# Mutating a minibinder against Helicobacter heptosyltransferase I

The target is lipopolysaccharide heptosyltransferase I from Helicobacter, an enzyme that helps build the lipopolysaccharide core.

Target sequence: MGGGGYKILINPFSNACQYTLSQKGWLKLIEQICQNSLFTPIVITYPKVYEKFIQDKAEYEGNTQALSRLVIIKNDEKILNLVALIEQMDCVISTSTGPIHIASNLRIPSIGLYPKFDMVRWGTYSKDYVFIPRPKVSLSPKQEQSIILSTLAKLSIKFRS

Starting binder, 79 residues: MDPEVERQIEEFFPDEELRELMREVLRLLGEGPGAHSRLVASAQATMRHFAERLGDPEERRAIHREFLLYLLEIARSRN

Predicted complex (target, then binder):
Amino acid sequence: MGGGGYKILINPFSNACQYTLSQKGWLKLIEQICQNSLFTPIVITYPKVYEKFIQDKAEYEGNTQALSRLVIIKNDEKILNLVALIEQMDCVISTSTGPIHIASNLRIPSIGLYPKFDMVRWGTYSKDYVFIPRPKVSLSPKQEQSIILSTLAKLSIKFRS
Amino acid sequence: MDPEVERQIEEFFPDEELRELMREVLRLLGEGPGAHSRLVASAQATMRHFAERLGDPEERRAIHREFLLYLLEIARSRN
């Protein structure tokens, strides 16, 4: 298999999650993973989300050179294609949506960015979560930075062999 | 199999063929009842996620069956 480092799928897409990082928060997390050569960061898009994700990435004002290391896979919406792609990953970082549960069934390590309710109801094989607090309006920059740092710490622990 | 895991399988899976596929996946993995319960719940969540995109019940069942067969193949190849 080509490419160096551990393949880390980041799924920022969420139709049903109550609370998650802002799009800028997700791109900041991706940027931070891109800066670590131990990892190959991957986002799998599908037709409904592709154009918006590309636009959000283009508007992101962080380290765009680091973000060039992000691998973006354009997938169709066929279920077995997504399953096969996730099977190739070393870890999945996701909201509480289909991709993290696919990873759970495949026993691919995962880190769920979860509200408390989802930890109880939608647990995964890895049982590894970063808590998303309920915001009054939206998560503050400090809250998002804390979530990002916790996620990076968990990722580092999983892959320090 | 743990009685609570068996109850989840019977509750979450629509027919005996699908239930037996799930049971065989769990048997091959050799995990404890806690992990089994989470794997059953994740399989339900996965199937529900994909079923929301499919209106035809026969197509839904076919996709669920293909998914469970894929999990079984992976479990067999890694054991």

The site combines target helix residues (including I79, L80, L82, V83, E87 and G98 through L106) with loop residues (R107, W122 to K127). The binder meets it mainly through helices 3 and 4. Nothing here is measured: all structures and effects are predictions.

Each mutant is built on and compared with the template, meaning the best design so far. Mutations are always in the binder.

## S42D and H49R

Introduced into the binder, S42D and H49R give a predicted affinity that is severely compromised. In helix 3 of the template, S42 hydrogen-bonds to target H101 and S104, and H49 rests against target G98. The mutant has no reliable docking position. Either new charge could be poorly accommodated.

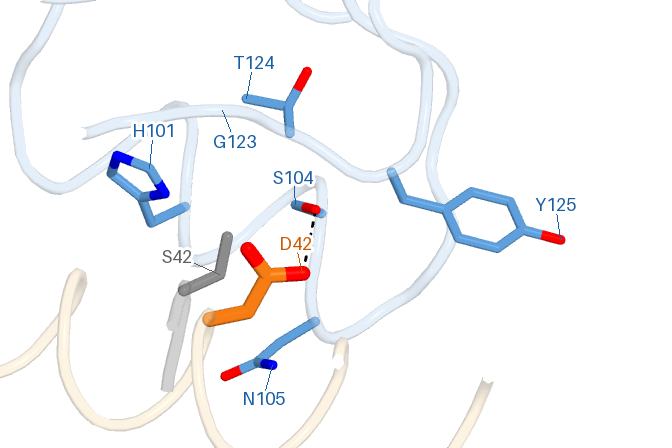
S42D near target H101, S104 and N105, with the old side chain gray, the new one orange and target residues blue. Each close-up shows one of several predicted models, with close polar atoms joined by dashes; the text counts only contacts that most of the models share.

## S42I and I74V

S42I with I74V seems to diminish predicted affinity sharply. Isoleucine replaces the hydrogen-bonding hydroxyl at 42 with branched bulk, while valine shortens a helix 4 contact with target E87. No convincing complex emerges. I suspect position 42, although the pair isn't separated.

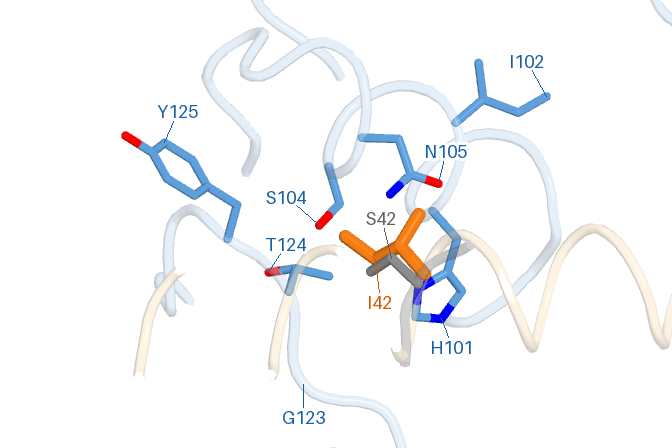
S42I overlaid on the template's pose, near target H101, S104 and N105.

## V25L and T46R

Next to the template, the V25L/T46R mutant is predicted to bind far worse. V25, in helix 2, makes no lasting target contact, whereas T46 in helix 3 hydrogen-bonds to target N105 and the I102 backbone. The mutant's placement is uncertain, plausibly because a long, charged arginine cannot fit where threonine nestles against I102.

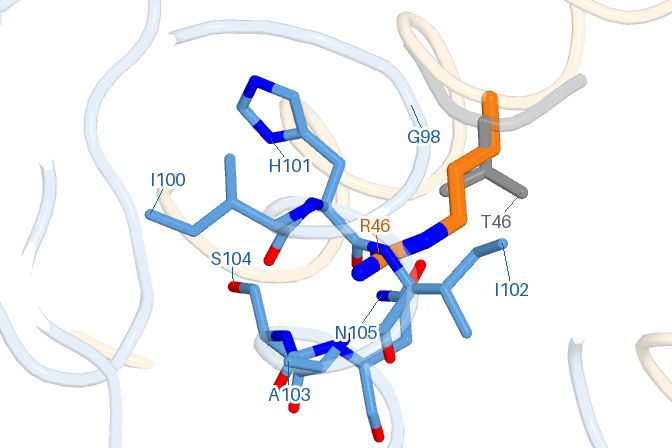
T46R overlaid on the template's pose, near target H101, I102 and N105.

## S42A and L71K

S42A and L71K together leave modelled affinity badly compromised. Alanine cannot make serine's side-chain hydrogen bonds, and lysine puts a charge where helix 4's L71 lies against target N105 and L106. Either could explain why the mutant fails to dock reliably.

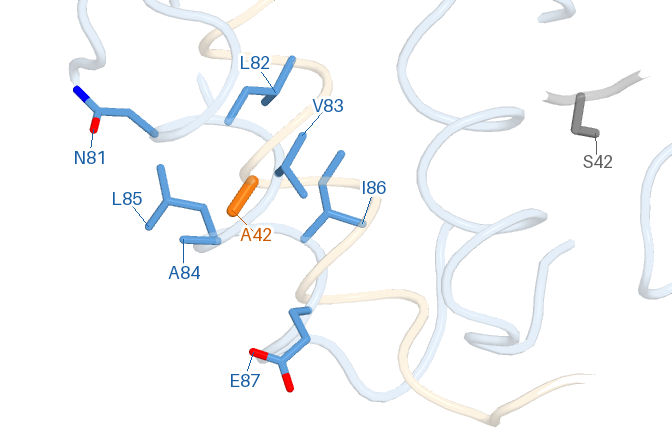
S42A overlaid on the template's pose, with target residues N81 to E87 drawn.

## H49F and L54I

H49F with L54I seems to enhance predicted affinity greatly. H49 touches only target G98, but F49 reaches I79, L82 and P99 as well. Loop residue 54 goes from no stable contact to grazing target I79, and binder F50 and I63 pick up target L80.

A nonpolar ring filling a hydrophobic patch is the likely explanation, though L54I may contribute. This mutant becomes the template.

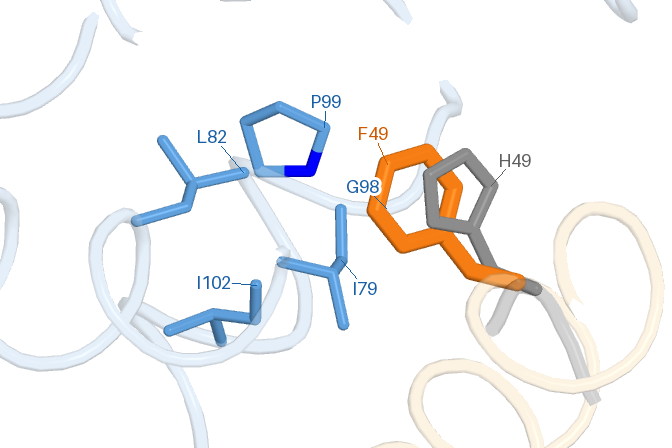
H49F among target I79, L82, G98 and P99.

## L29M and E66N

Compared with the new template, the L29M/E66N mutant is expected to bind worse. Methionine in helix 2 makes fuller contact with target R107, but the shorter asparagine in helix 4 nearly loses target L80. Binder F50 also trades L80 and I102 for V83. Looser packing around L80 may outweigh the gain.

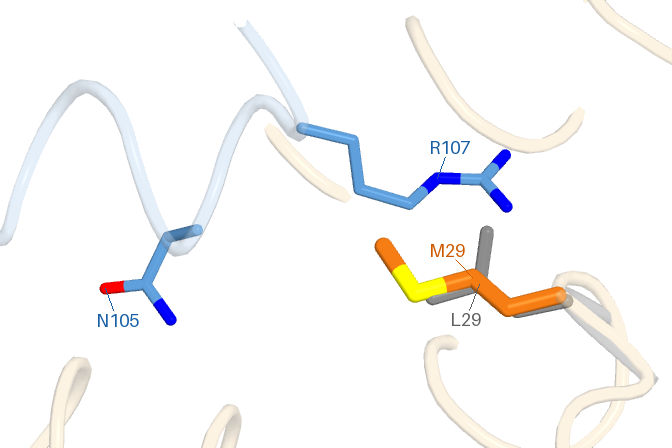
L29M beside target N105 and R107.

## S42L and F49N

Putting S42L and F49N into the binder severely compromises predicted affinity. Leucine cannot reproduce the serine bonds to target H101 and S104, and a small, polar asparagine seems ill-suited to the patch F49 covers. With both contacts altered, no dependable binding mode is found.

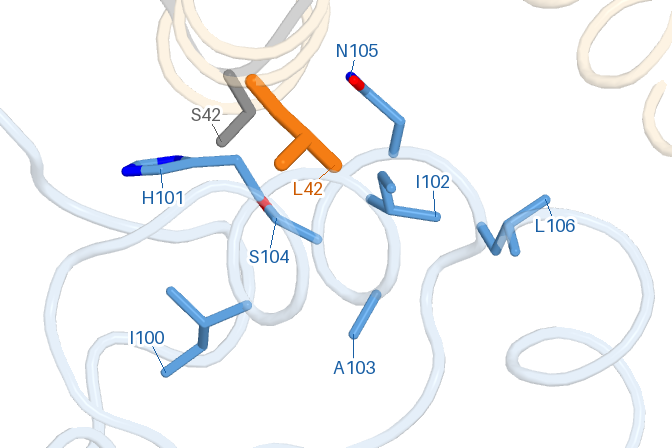
S42L overlaid on the template's pose, near target H101, S104 and N105.

## L29Q and Y70G

L29Q with Y70G appears to diminish modelled affinity greatly. Position 29 only brushes target R107, before and after. Y70, in helix 4, covers target V83 and L106, and glycine keeps neither contact. Binder A35, L39 and F50 lose some packing too. Removing the ring is the probable cause, and glycine may also destabilize the helix.

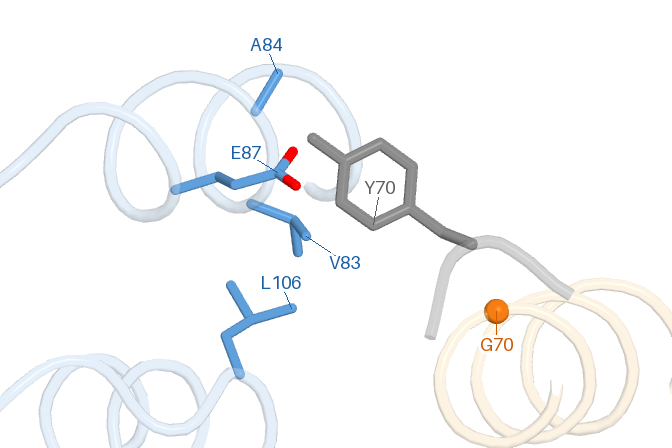
Y70G opposite target V83, E87 and L106.

## R53I and F67S

Against the template, the R53I/F67S mutant is predicted to bind much worse. R53 in helix 3 leans on target I79, and F67 in helix 4 lies against target V83 and N105. The mutant has no trustworthy pose. Swapping a large ring for serine probably leaves a gap, though R53I may share responsibility.

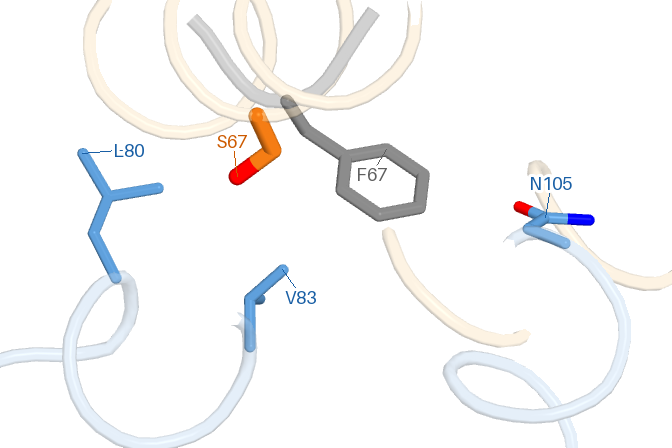
F67S near target L80, V83 and N105.

## T46I and Y70F

With T46I and Y70F in the binder, predicted affinity is compromised. I46 contacts target H101, I102 and N105 but gives up threonine's bond to the I102 backbone. F70 keeps target V83 and L106 and adds E87. Meanwhile, binder A43 loses its backbone bond to N105, and F50 slips off L80 and I102. Isoleucine may be a little too bulky, or the tyrosine hydroxyl may matter.

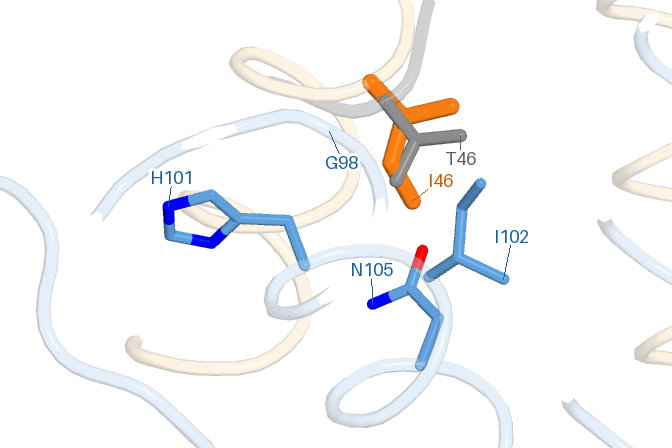
T46I against target H101, I102 and N105.

## F49R and I63A

F49R with I63A seems to cut predicted affinity drastically. The binder docks differently: R49 abandons the hydrophobic patch for a salt bridge with target E87, and residue 63 in helix 4 moves from target L80 to N105. The new salt bridge apparently cannot replace the original nonpolar packing.

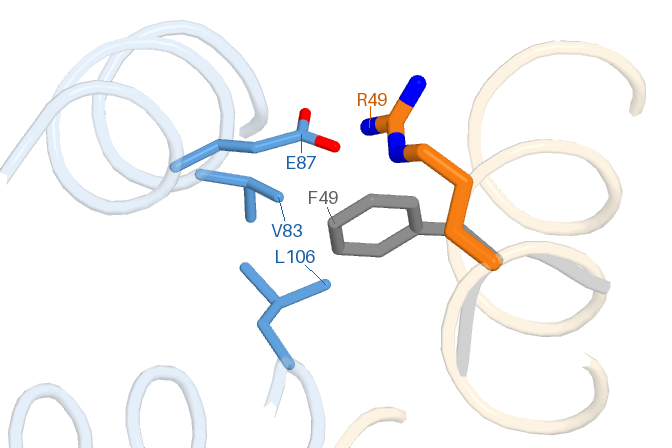
F49R near target V83, E87 and L106, with the old binder overlaid on the new pose.

## S42D and I63V

Next to the template, the S42D/I63V mutant binds worse in the model. D42 keeps the hydrogen bonds to target H101 and S104, and V63 still touches target L80. However, binder E31 and A35 come away from target Y125, which may explain the cost. Aspartate can evidently be accommodated here, which casts suspicion on H49R in the first mutant, though the templates differ.

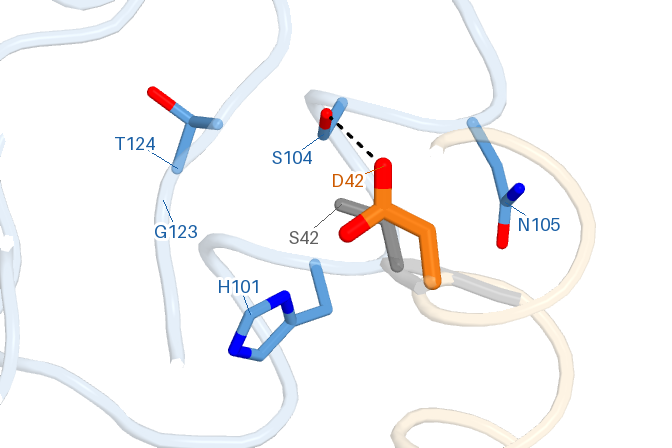
S42D beside target H101, S104 and N105.

## E31D and R53H

Introduced together, E31D and R53H give a predicted affinity that is essentially conserved. The shorter loop residue D31 loses the salt bridge to target R107 and the hydrogen bond to Y125, but still rests on that ring. H53 touches target I79 as arginine does. Those polar links therefore look dispensable here. The template stays unchanged.

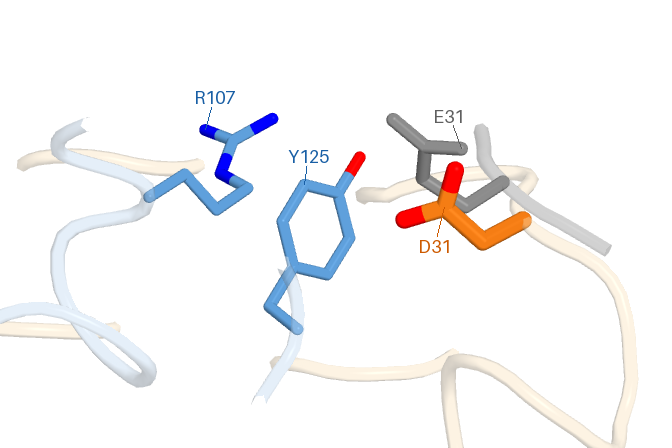
E31D near target R107 and Y125.

## T46V and I74A

T46V with I74A seems to enhance predicted affinity. Valine gives up the bond to the target's I102 backbone but sits against H101 and I102. A74 only skims target E87 and L106, while binder Y70 gains A84 and I63 gains I79.

Valine offers a nonpolar surface at threonine's size, and trimming residue 74 may let helix 4 settle closer. Neither is tested alone, and both carry forward into the template.

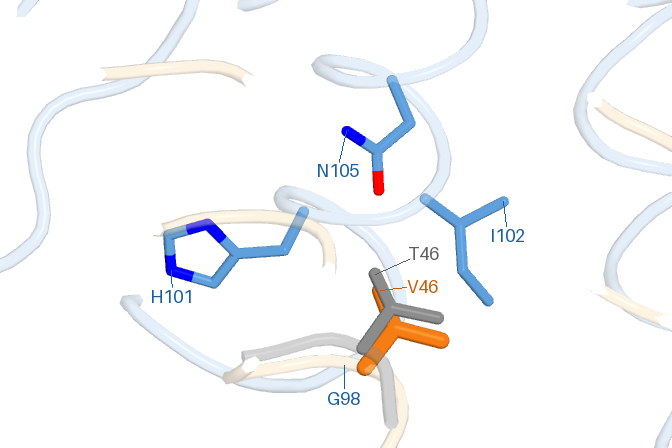
T46V against target H101 and I102.

## E31K and F49L

Relative to this template, the E31K/F49L mutant is expected to bind far worse. K31 still touches target Y125 but loses the polar links and brings a positive charge toward target R107. L49 merely grazes target G98, leaving I79, L82 and P99 behind. Since E31D sheds the same polar links with little effect, I suspect the missing ring, although charge reversal could add to the loss.

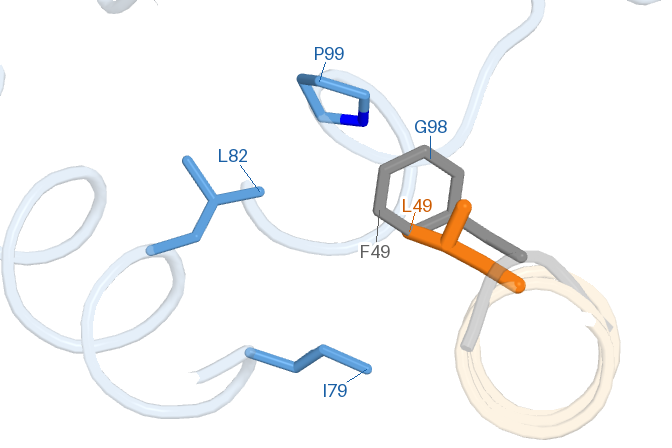
F49L near target I79, L82, G98 and P99.

## S42F and R78K

Placed in the binder, S42F and R78K give a severely compromised affinity prediction. R78, in helix 4, hydrogen-bonds to the target's L106 backbone, and lysine at least preserves its charge. Phenylalanine is a far more drastic replacement for the serine tucked against target H101. Crowding there could explain the lack of a credible pose.

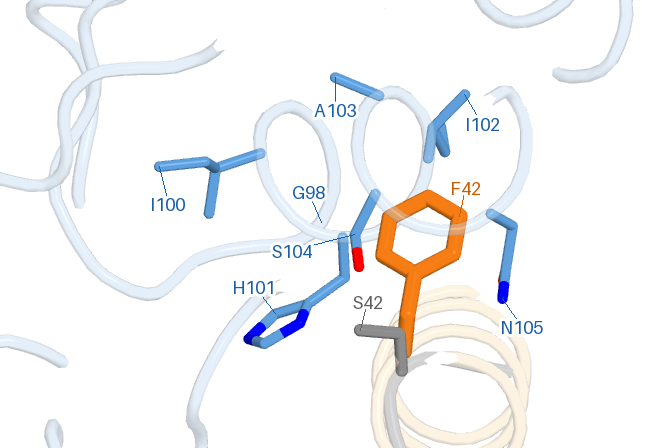
S42F overlaid on the template's pose, near target H101, S104 and N105.

## E66L and F67L

E66L with F67L appears to diminish predicted affinity sharply. In the template, these helix 4 neighbors cover target L80, V83 and N105, but the mutant cannot be placed with confidence. Both replacements are hydrophobic, so shape may matter more than greasiness, particularly the flat ring at 67.

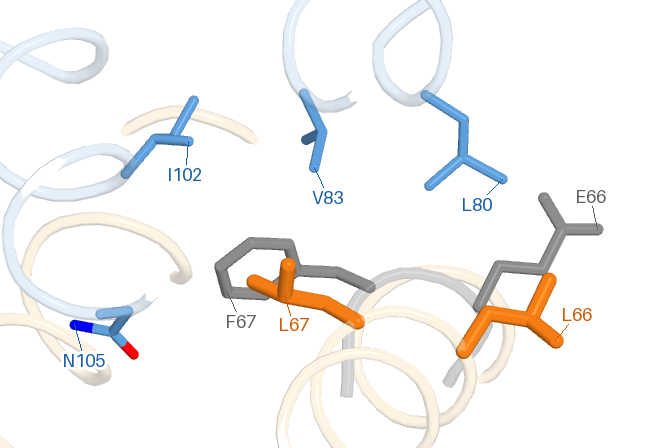
F67L and E66L near target L80, V83 and N105.

## L39E and F49W

Next to the template, the L39E/F49W mutant is predicted to bind about equally well. W49 covers the same target patch as phenylalanine. E39, in helix 3, adds a hydrogen bond to target N105 and a salt bridge to R107, but it loses target Y125, as do binder E31 and A35. Gains and losses may cancel, and the template is kept.

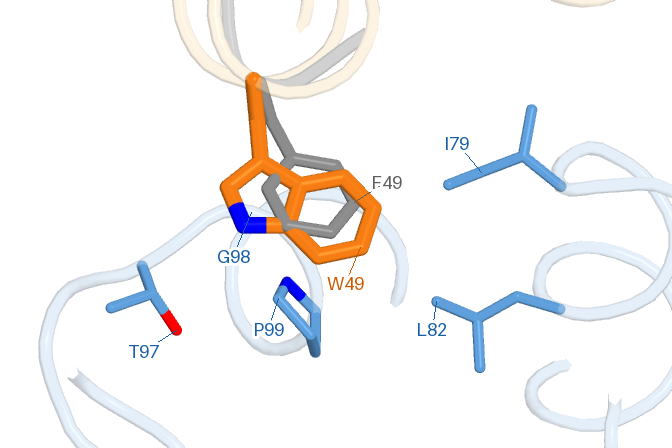
F49W among target I79, L82, G98 and P99.

## A43T and A45F

Introduced into helix 3, A43T and A45F give a predicted affinity that is compromised. T43 hydrogen-bonds to target N105, as the alanine backbone does. F45 keeps target H101 and W122 and adds T97 and G98, yet binder E31 and A35 lose Y125. The extra bulk may shift the binder, although the contacts alone don't settle the cause.

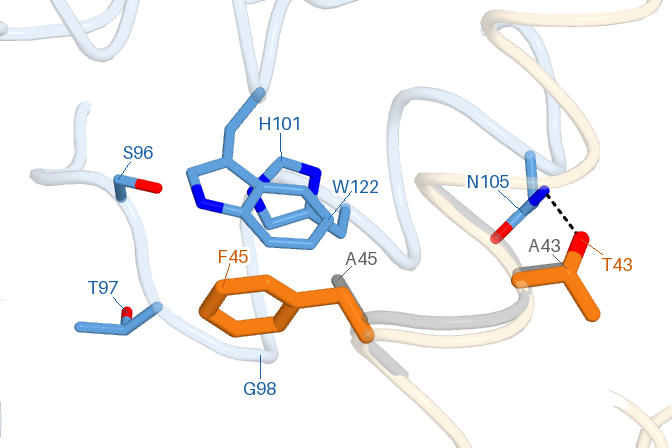
A45F and A43T near target G98, H101, N105 and W122.

## What this target wants from a binder

The best design carries T46V, H49F, L54I and I74A. It has a confidently modelled interface and is predicted to bind far better than the starting design.

Final sequence: MDPEVERQIEEFFPDEELRELMREVLRLLGEGPGAHSRLVASAQAVMRFFAERIGDPEERRAIHREFLLYLLEAARSRN

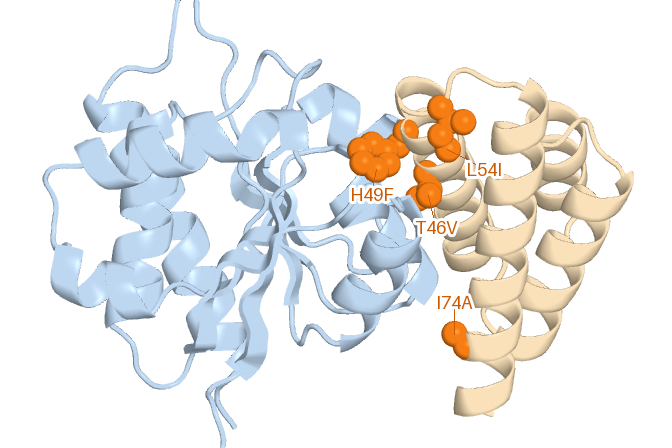
The final complex, with the target pale blue, the binder pale orange and side chains that differ from the start as orange spheres.

Every mutant changes a pair of residues, so preferences at single positions are inferences. The predictions most clearly favor a large aromatic at binder position 49, over target I79, L82, G98 and P99. Phenylalanine and tryptophan both cover this patch, while designs with histidine, leucine, asparagine or arginine fare much worse.

They also favor small side chains where helix 3 meets target H101 to N105. Keep the hydrogen-bonding serine at 42, since every mutant replacing it scores as a weaker predicted binder. Prefer a compact valine at 46, and keep the alanines at 43 and 45.

On helix 4, the predictions favor aromatic F67 and Y70 against target V83, hydrophobic L71 against L106, and continued coverage of L80 by F50, I63 and E66. Alanine suffices at 74. Positions 31, 39 and 53 allow some variation.

Avoid bulk at 42, charges at 46, 49 or 71, and removing the rings at 49, 67 or 70. In these models, well-fitted nonpolar packing appears to count for more than extra salt bridges.